# Reading antibody edits against a bacterial nucleoside-diphosphate kinase

How does an antibody cover exposed hydrophobic side chains when charged and polar groups, which give up their water reluctantly, lie right beside them? That is the problem posed by this largely helical site on nucleoside-diphosphate kinase from the Rhizobium/Agrobacterium group. Every structure and binding effect described here comes from computational prediction, not from laboratory measurement.

Target sequence: MSSLHRTMPVIGATDFQTLSRLTIVALSNDFDVGPDLSDKLENLWVLADDQVSTDTVCLGSTVSYEVDGEKRQVTVVLPDEVRVDAAHLSVLTPLGVALLGLKPGDRGEWNSRDGRQHQLTVVSVDRAGQRWAVASLAANNQ

Starting antibody Fv: VH: QVQLQESGPGLVKPSQTLSLTCSFSGFAYPLSGLVAGWIRQPSGKGLEWLAYIKSDGSTSYNPSLKSRLTISKDTSKNQVSLKITSVTAADTAVYFCARIIIYTFHYWGQGTLVTVSS VL: DIQMTQSTSSLSASVGDRVTITCRASQRILVLLAWYQQKPGKAVKLLIYYVKNLRSGVPSRFSGSGSGTDYTLTISSLQQEDFATYFCQQSFSTHYTFGQGTKLEIK

Here is the predicted structure of the unmutated complex.
């Protein structure tokens, strides 16, 4: 079972800095998601950016996921980066927080504003050419 | 606004237990989500982290004092407490409580002086 | 445990000077480094979190930089109110540690 090689949820250092600043702002302005994002960040392992696998959901990732058998796709972005005619999802939302740090096959949960609980399964993650290196750099960490 | 206030005994005799309490006010969300810690500073010296307690109640302690420290929360009183057993003169310091947000001490109390003396 | 070293314990400078305070970690700590200011008889104040993020209300003359094991706090044009003791702190480990502090004094 636990072979010391754990699938720890991770975050790159650059995203950690950015999202932590966003979280402080969200907490200061009493956004409902602020505490959730704070808790998420405190449960992610911070790695150097080039040690985060390309299939980990981060800022800029395009995520294909499944909810109740229906496939959906979003690109996780900062609130000020959301485009009207794109499939963008602000990280400052319950779903955005739930997706952060997940990998293909991982399950996430979130509550919509009306209190209904939803579950998702991540199908695939596309880094969209962001700063992440391939998984081989994480293996070099030996 | 956000306020943290330490309360402590001022003077403690050697070998006794030092008990400190930090009261939190002005926060918009419940204390159960609070992450807090304690830091001390002997006169003319640097800052020494002592302990923290996370929202889920899990704790971490400075390993040089580990067996002597206990940190706890009382959500009904909006308080976080620290106990230090078997104190000596080396425990004389100003004690600060602080609120932790994502691994950083964002809000600090003014500190309370504790002197260990016979 | 991760040791944080501020090699300069005291630094003298004049108003208007550019001042750099350094902090070295005994191992890589990525971005989990903060800077604090302490004046005598006053509460400790967070200046910078995660290397370079300026706390709200902190003047823009303060900046942070660094990576790996070497980190700096810079004050671009020193003001009278900036004379204080400055501490770095790591939170990469579950056992937090502070540097020894650098006291910035009026020349």
């Amino acid at each position: 079972m636990s072979s010391l090689h754990r699938t720890m949820p991770v975050i790159g250092a650059t995203d950690f800095q950015t999202l932590s600043r966003l979280t402080i702002v969200a907490l200061s302005n009493d956004f409902d998601v602020g505490p959730d994002l704070s808790d998420k960040l405190e449960n992610l392992w911070v790695l150097a950016d080039d040690q985060v696998s390309t299939d980990t959901v981060c800022l800029g990732s395009t995520v294909s996921y499944e909810v109740d058998g229906e496939k959906r796709q979003v690109t996780v972005v900062l609130p000020d980066e959301v485009r009207v005619d794109a499939a963008h999802l602000s990280v400052l939302t319950p779903l955005g927080v739930a997706l952060l740090g997940l990998k293909p096959g991982d399950r996430g949960e979130w509550n919509s504003r009306d209190g209904r609980q939803h579950q998702l399964t991540v199908v695939s993650v596309d880094r969209a050419g962001q700063r992440w290196a391939v998984a081989s750099l994480a293996a070099n960490n030996q | 606004q956000v306020q943290l206030q330490e309360s402590g005994p001022g003077l403690v005799k050697p070998s006794q237990t030092l008990s400190l309490t930090c009261s939190f006010s002005g926060f918009a969300y419940p204390l159960s989500g609070l992450v807090a810690g304690w830091i001390r500073q002997p006169s003319g010296k640097g800052l020494e982290w002592l302990a923290y307690i996370k929202s889920d109640g899990s704790t971490s302690y400075n390993p040089s004092l580990k067996s002597r420290l206990t940190i706890s929360k009382d959500t009904s009183k909006n308080q976080v407490s620290l106990k230090i057993t078997s104190v000596t003169a080396a425990d004389t310091a100003v004690y600060f409580c602080a609120r932790i947000i994502i691994y950083t001490f964002h809000y600090w109390g003014q500190g309370t002086l504790v002197t260990v003396s016979s | 445990d991760i040791q944080m070293t501020q090699s300069t314990s005291s630094l003298s400078a004049s108003v208007g000077d550019r001042v750099t305070i350094t902090c070295r970690a005994s191992q890589r700590i990525l971005v989990l480094l903060a800077w604090y200011q302490q004046k005598p008889g006053k509460a400790v104040k967070l200046l910078i979190y995660y290397v370079k993020n300026l706390r709200s209300g902190v003047p823009s003359r303060f900046s942070g930089s660094g990576s790996g094991t070497d980190y700096t706090l810079t004050i671009s044009s020193l003001q009278q109110e900036d004379f204080a003791t400055y501490f770095c702190q790591q939170s990469f480990s579950t056992h937090y540690t502070f540097g020894q502090g650098t006291k910035l004094e009026i020349k």

Antibody residues are marked VH or VL for the heavy or light variable domain, and numbering runs sequentially along each chain. Each design is made from, and compared with, the best one so far, called the parent.

## 1. VL V31M and VL F92L

In which direction do VL V31M in CDR-L1 and VL F92L in CDR-L3 together shift affinity?

Result: Neither direction; predicted affinity is about the same, and the parent stays.

VL V31 rests against target A13 and Q17, whereas methionine only grazes Q17. Neither residue at VL 92 makes a lasting contact. Elsewhere, VH K54 gains a hydrogen bond to target N43, while VL Y50 loses its backbone bond to target Q17 and CDR-H3 loses some packing on target I24 and E42. These changes may roughly cancel.

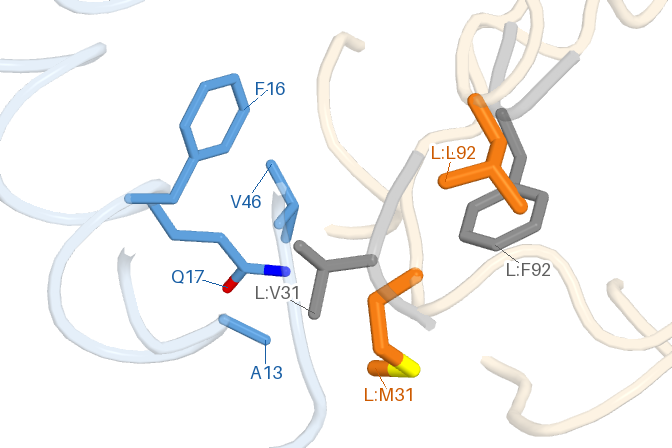
VL V31M and VL F92L, with old side chains in gray, new ones in orange, and target A13, F16, Q17 and V46 in blue. Dashes in these pictures mark polar contacts in a single prediction; only those that persist from model to model count as bonds in the text.

## 2. VH I101S

Does VH I101S, in CDR-H3, cost us anything in binding?

Result: Yes, predicted binding falls sharply, and the edit is dropped.

The isoleucine lies against target I24. With serine, the antibody cannot be placed reliably on the target, so there are no new contacts to read. A small polar residue may lack the hydrophobic bulk that supports this loop.

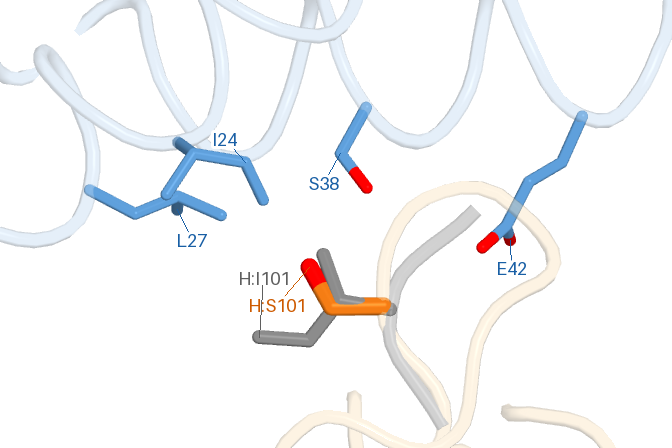
VH I101S overlaid on the parent's pose, with target I24, L27, S38 and E42.

## 3. VH K54N

Does VH K54N, in CDR-H2, strengthen or weaken the complex?

Result: It greatly weakens the modelled complex, so lysine stays.

VH K54 only brushes target E42 and N43, yet the asparagine design has no dependable binding arrangement. Such light contact does not explain so large a loss. One possibility is that lysine's positive charge attracts target E42 without needing close packing.

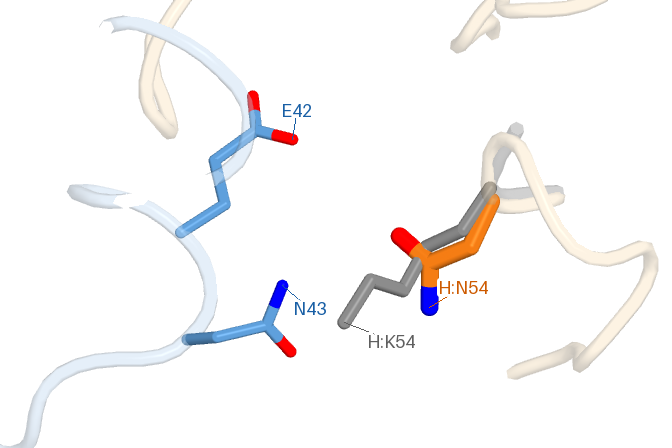
VH K54N overlaid on the parent's pose, with target E42 and N43.

## 4. VH I101R

Can VH I101R, in CDR-H3, be regarded as beneficial for engaging the target?

Result: No, it is predicted to be highly detrimental and is not kept.

Isoleucine's contact with target I24 again gives way to an uncertain complex. Since both small serine and long, charged arginine fare badly, size alone is an unlikely explanation. The position seems to need nonpolar character, a branched shape, or both.

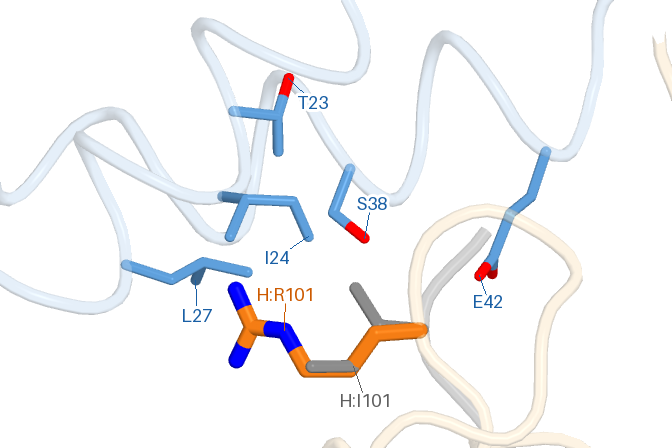
VH I101R overlaid on the parent's pose, with target T23, I24, L27, S38 and E42.

## 5. VH I102Q

Would the antibody bind better or worse after VH I102Q in CDR-H3?

Result: Far worse, according to the prediction, so the parent stands.

VH I102 nestles among target F16, S20, T23, S38, L41 and E42, and makes a backbone hydrogen bond to E42. The glutamine design yields no trustworthy placement. Burying an amide is costly unless it finds hydrogen-bond partners, which probably makes it a poor fit beside target F16 and L41.

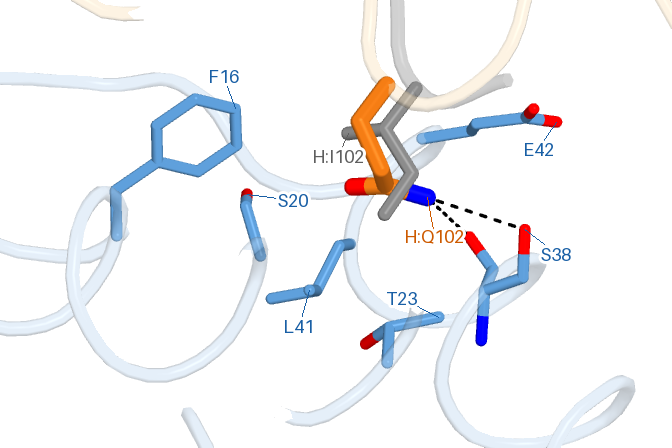
VH I102Q with target F16, S20, T23, S38, L41 and E42.

## 6. VL V31Y

Does VL V31Y, in CDR-L1, make the association less stable?

Result: Yes, the computed association is less stable, and valine is retained.

Valine meets both target A13 and Q17, but tyrosine keeps only A13. VH I101 also loses contact with target I24. The rigid ring may be harder to accommodate here than compact valine or flexible methionine.

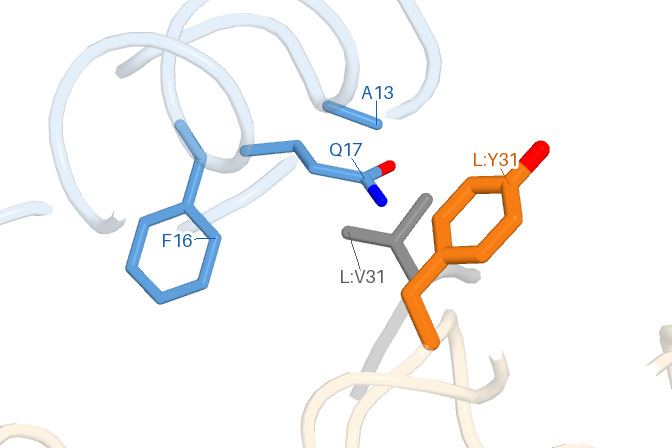
VL V31Y with target A13, F16 and Q17.

## 7. VL Y49W

Which way does the framework edit VL Y49W move affinity?

Result: Neither way; affinity is expected to be similar, and the parent is unchanged.

Tyrosine touches target I24, and tryptophan extends that contact to S20 and R21. VL Y50 gains a hydrogen bond to target S20, while VH I102 loses its packing against target E42. Touching more of the target does not automatically improve a design.

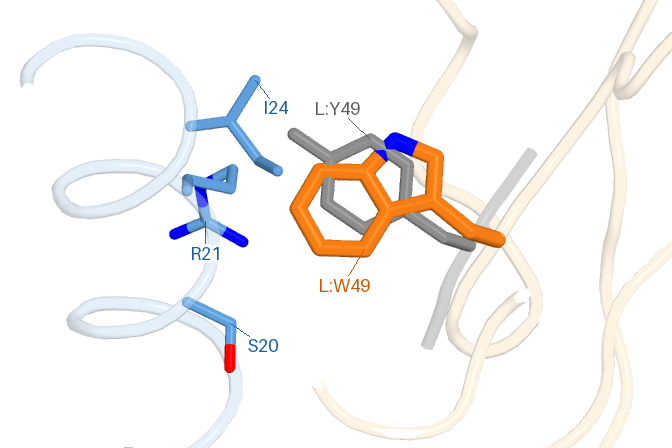
VL Y49W with target S20, R21 and I24.

## 8. VL Y49E

Does VL Y49E, at the same framework position, cost any binding?

Result: No, it gains predicted binding, and this design becomes the parent.

Glutamate hardly reaches target I24, where tyrosine packs, and VH I101 loses its contact with that residue too. The contacts therefore do not explain the gain. Longer-range attraction to target R21 is plausible, although no salt bridge appears.

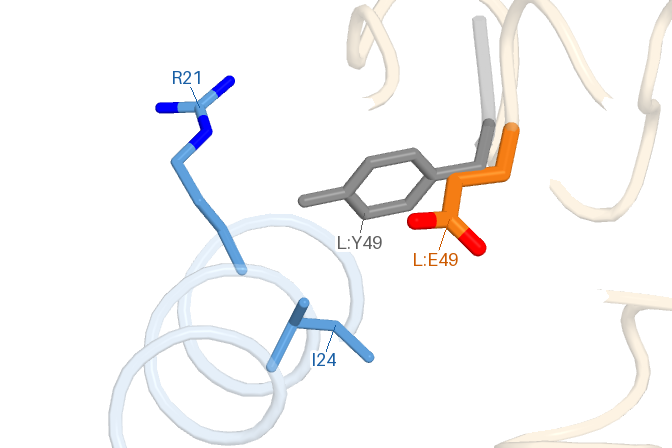
VL Y49E with target R21 and I24.

## 9. VH I102L

Is the complex stronger or weaker with VH I102L in CDR-H3?

Result: It is predicted to be weaker, so isoleucine stays.

Leucine still meets target S20, T23, S38 and L41, but loses both the contact with F16 and the backbone hydrogen bond to E42. The two side chains are equal in size and differ in where they branch. This suggests that the pocket selects for shape as well as hydrophobicity.

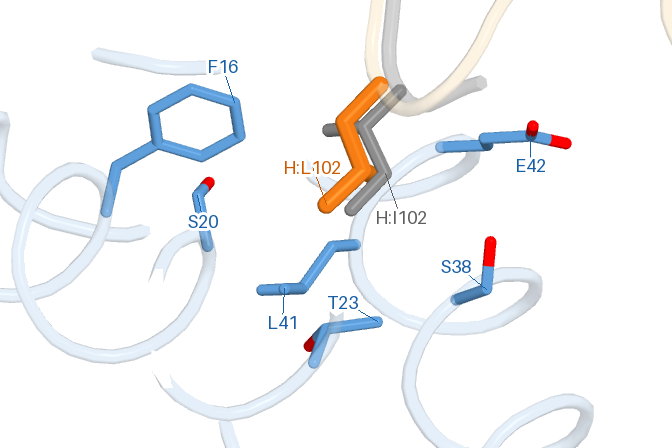
VH I102L with target F16, S20, T23, S38, L41 and E42.

## 10. VH Y103K

Can VH Y103K, in CDR-H3, be counted as beneficial for engagement?

Result: Yes, it benefits modelled binding and joins VL Y49E in the new parent.

Tyrosine lies against target F16 and E42 and hydrogen-bonds to the backbone of L41 and E42. Lysine keeps that packing and the E42 bond, trades the L41 bond for one to the backbone of target L44, and bonds to E42 through its own backbone. VH V35 also comes against target E42.

Backbone carbonyls are good partners for an ammonium group. Lysine probably suits this spot because its carbon chain can pack while its tip reaches those oxygens.

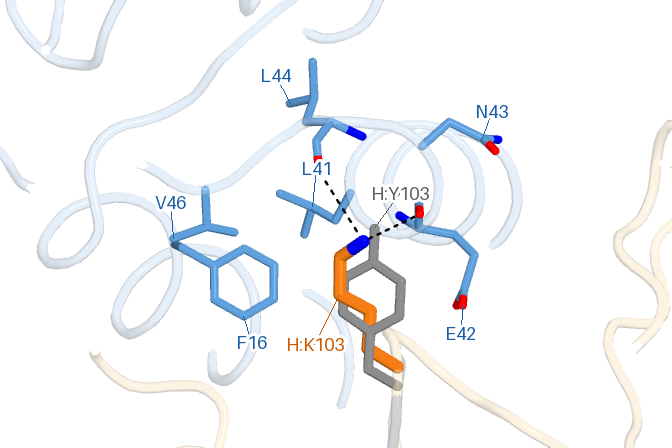
VH Y103K with target F16, L41, E42, N43, L44 and V46.

## 11. VL F92L

Would the antibody bind better or worse with VL F92L alone, in CDR-L3?

Result: Neither; predicted binding is similar, and the edit is not carried forward.

Phenylalanine and leucine both merely skim target V46. The position appears too peripheral for this exchange of hydrophobic side chains to matter.

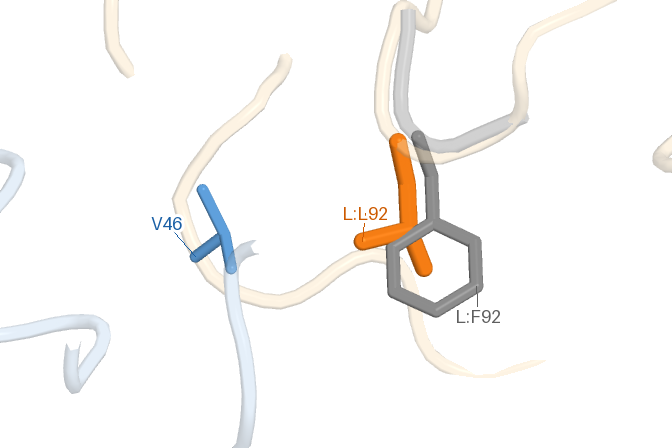
VL F92L with target V46.

## 12. VH Y29F

Does VH Y29F, in CDR-H1, destabilize the association?

Result: No, computed stability is about the same, and the parent keeps tyrosine.

In this parent, VH Y29 leans on target P35. Phenylalanine, which lacks only the hydroxyl, makes no consistent target contact. The lost packing apparently contributes little in this setting.

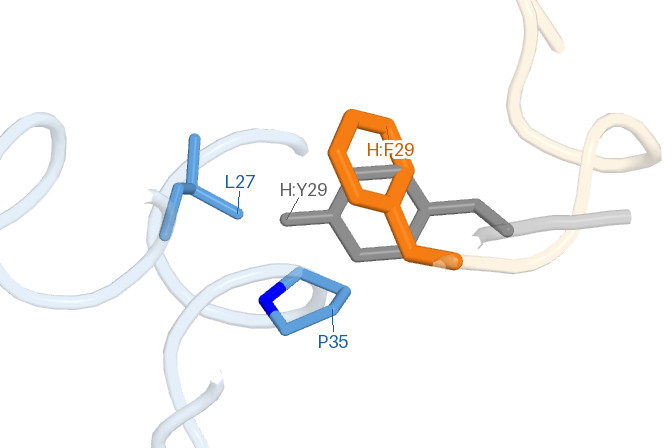
VH Y29F with target L27 and P35.

## 13. VH G33R and VL N53D

In which direction do VH G33R in CDR-H1 and VL N53D in CDR-L2 together shift affinity?

Result: Upward; predicted affinity rises, and both edits enter the parent.

VH G33 has no stable target contact, whereas arginine lies against target P35 and forms salt bridges with D36 and D39. VL N53 hydrogen-bonds to target R21, whereas aspartate packs against it and forms a salt bridge. VL Y50 also adds packing on target Q17.

Each edit places a charge beside its opposite, a likely reason for the gain. Because they arrive together, neither can be given the credit alone.

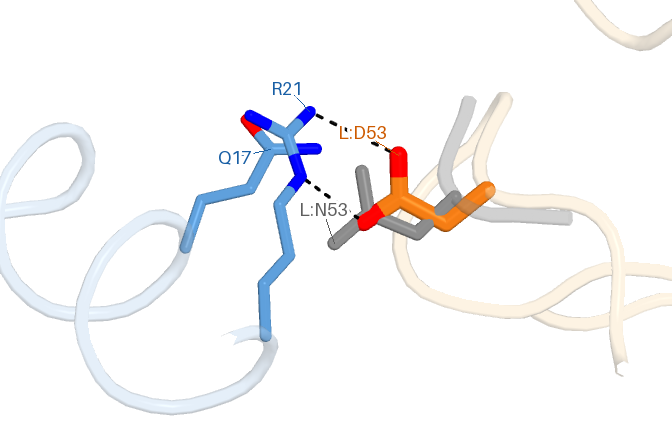
VL N53D with target Q17 and R21.

## 14. VH A28E

Is there a binding cost to VH A28E in CDR-H1?

Result: No cost; predicted binding holds, and the parent remains as it is.

Alanine and glutamate each make only glancing contact with target D30. Like charges might repel, but at this edge the glutamate can probably stay in water.

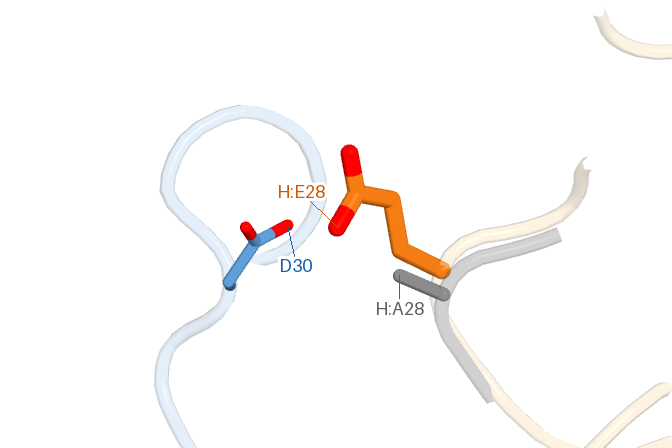
VH A28E with target D30.

## 15. VL E49Y

Does VL E49Y, which restores the starting framework residue, strengthen or weaken the complex?

Result: It is predicted to do neither, so glutamate stays.

Tyrosine regains its packing against target I24, which glutamate scarcely reaches. Glutamate's advantage in design 8 is no longer evident, suggesting that it depends on the surrounding sequence. Perhaps a second negative charge adds little once VL D53 pairs with target R21.

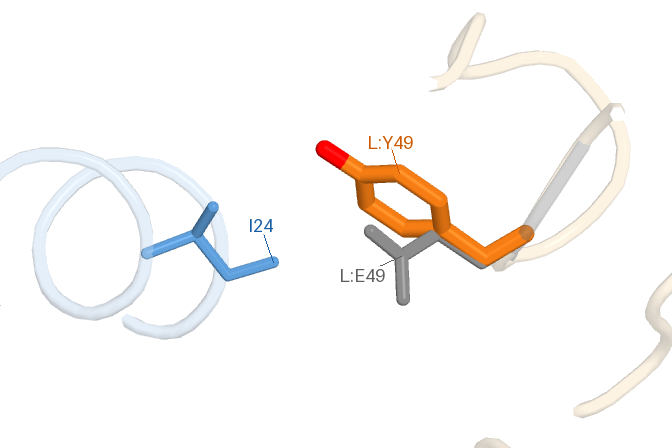
VL E49Y with target I24.

## What the predictions favor

The best of the series is design 13, carrying VH G33R, VH Y103K, VL Y49E and VL N53D. Its predicted binding is far better than that of the starting design, and its interface is modelled with confidence.

Final sequence: VH: QVQLQESGPGLVKPSQTLSLTCSFSGFAYPLSRLVAGWIRQPSGKGLEWLAYIKSDGSTSYNPSLKSRLTISKDTSKNQVSLKITSVTAADTAVYFCARIIIKTFHYWGQGTLVTVSS VL: DIQMTQSTSSLSASVGDRVTITCRASQRILVLLAWYQQKPGKAVKLLIEYVKDLRSGVPSRFSGSGSGTDYTLTISSLQQEDFATYFCQQSFSTHYTFGQGTKLEIK

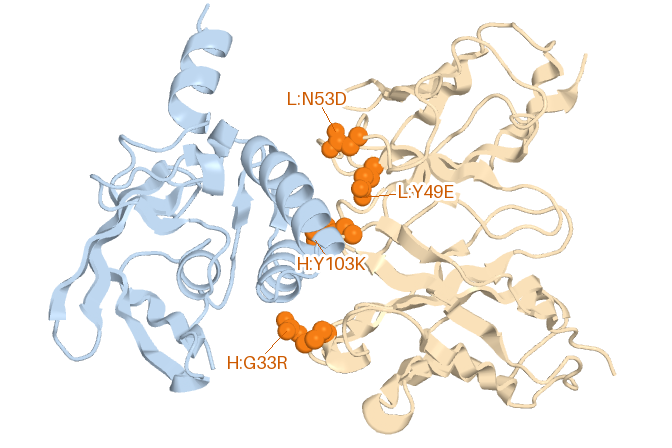
The whole final complex, with the target in pale blue, the antibody in pale orange, and side chains that differ from the start as orange spheres.

At the center, the predictions favor isoleucine at VH 102, fitted between target F16, T23 and L41, and lysine at VH 103, reaching the backbone of target E42 and L44. They also favor keeping isoleucine at VH 101, perhaps to support the loop, since its direct contact is absent from the final complex. Around this center, VL L30, V31, L32 and Y50 supply nonpolar and aromatic cover for target F16 and the stretch from V46 to A48.

At the rim, they favor complementary charge: VH R33 facing target D36 and D39 together with VL D53 facing target R21, and VH K54 beside target E42 and N43. VH 28, VH 29 and VL 92 tolerate the edits tried, while the preference at VL 49 depends on context.

The changes to avoid, on these predictions, are polar side chains at VH 101 or 102, altered branching at VH 102, loss of the lysine at VH 54, and a bulky ring at VL 31.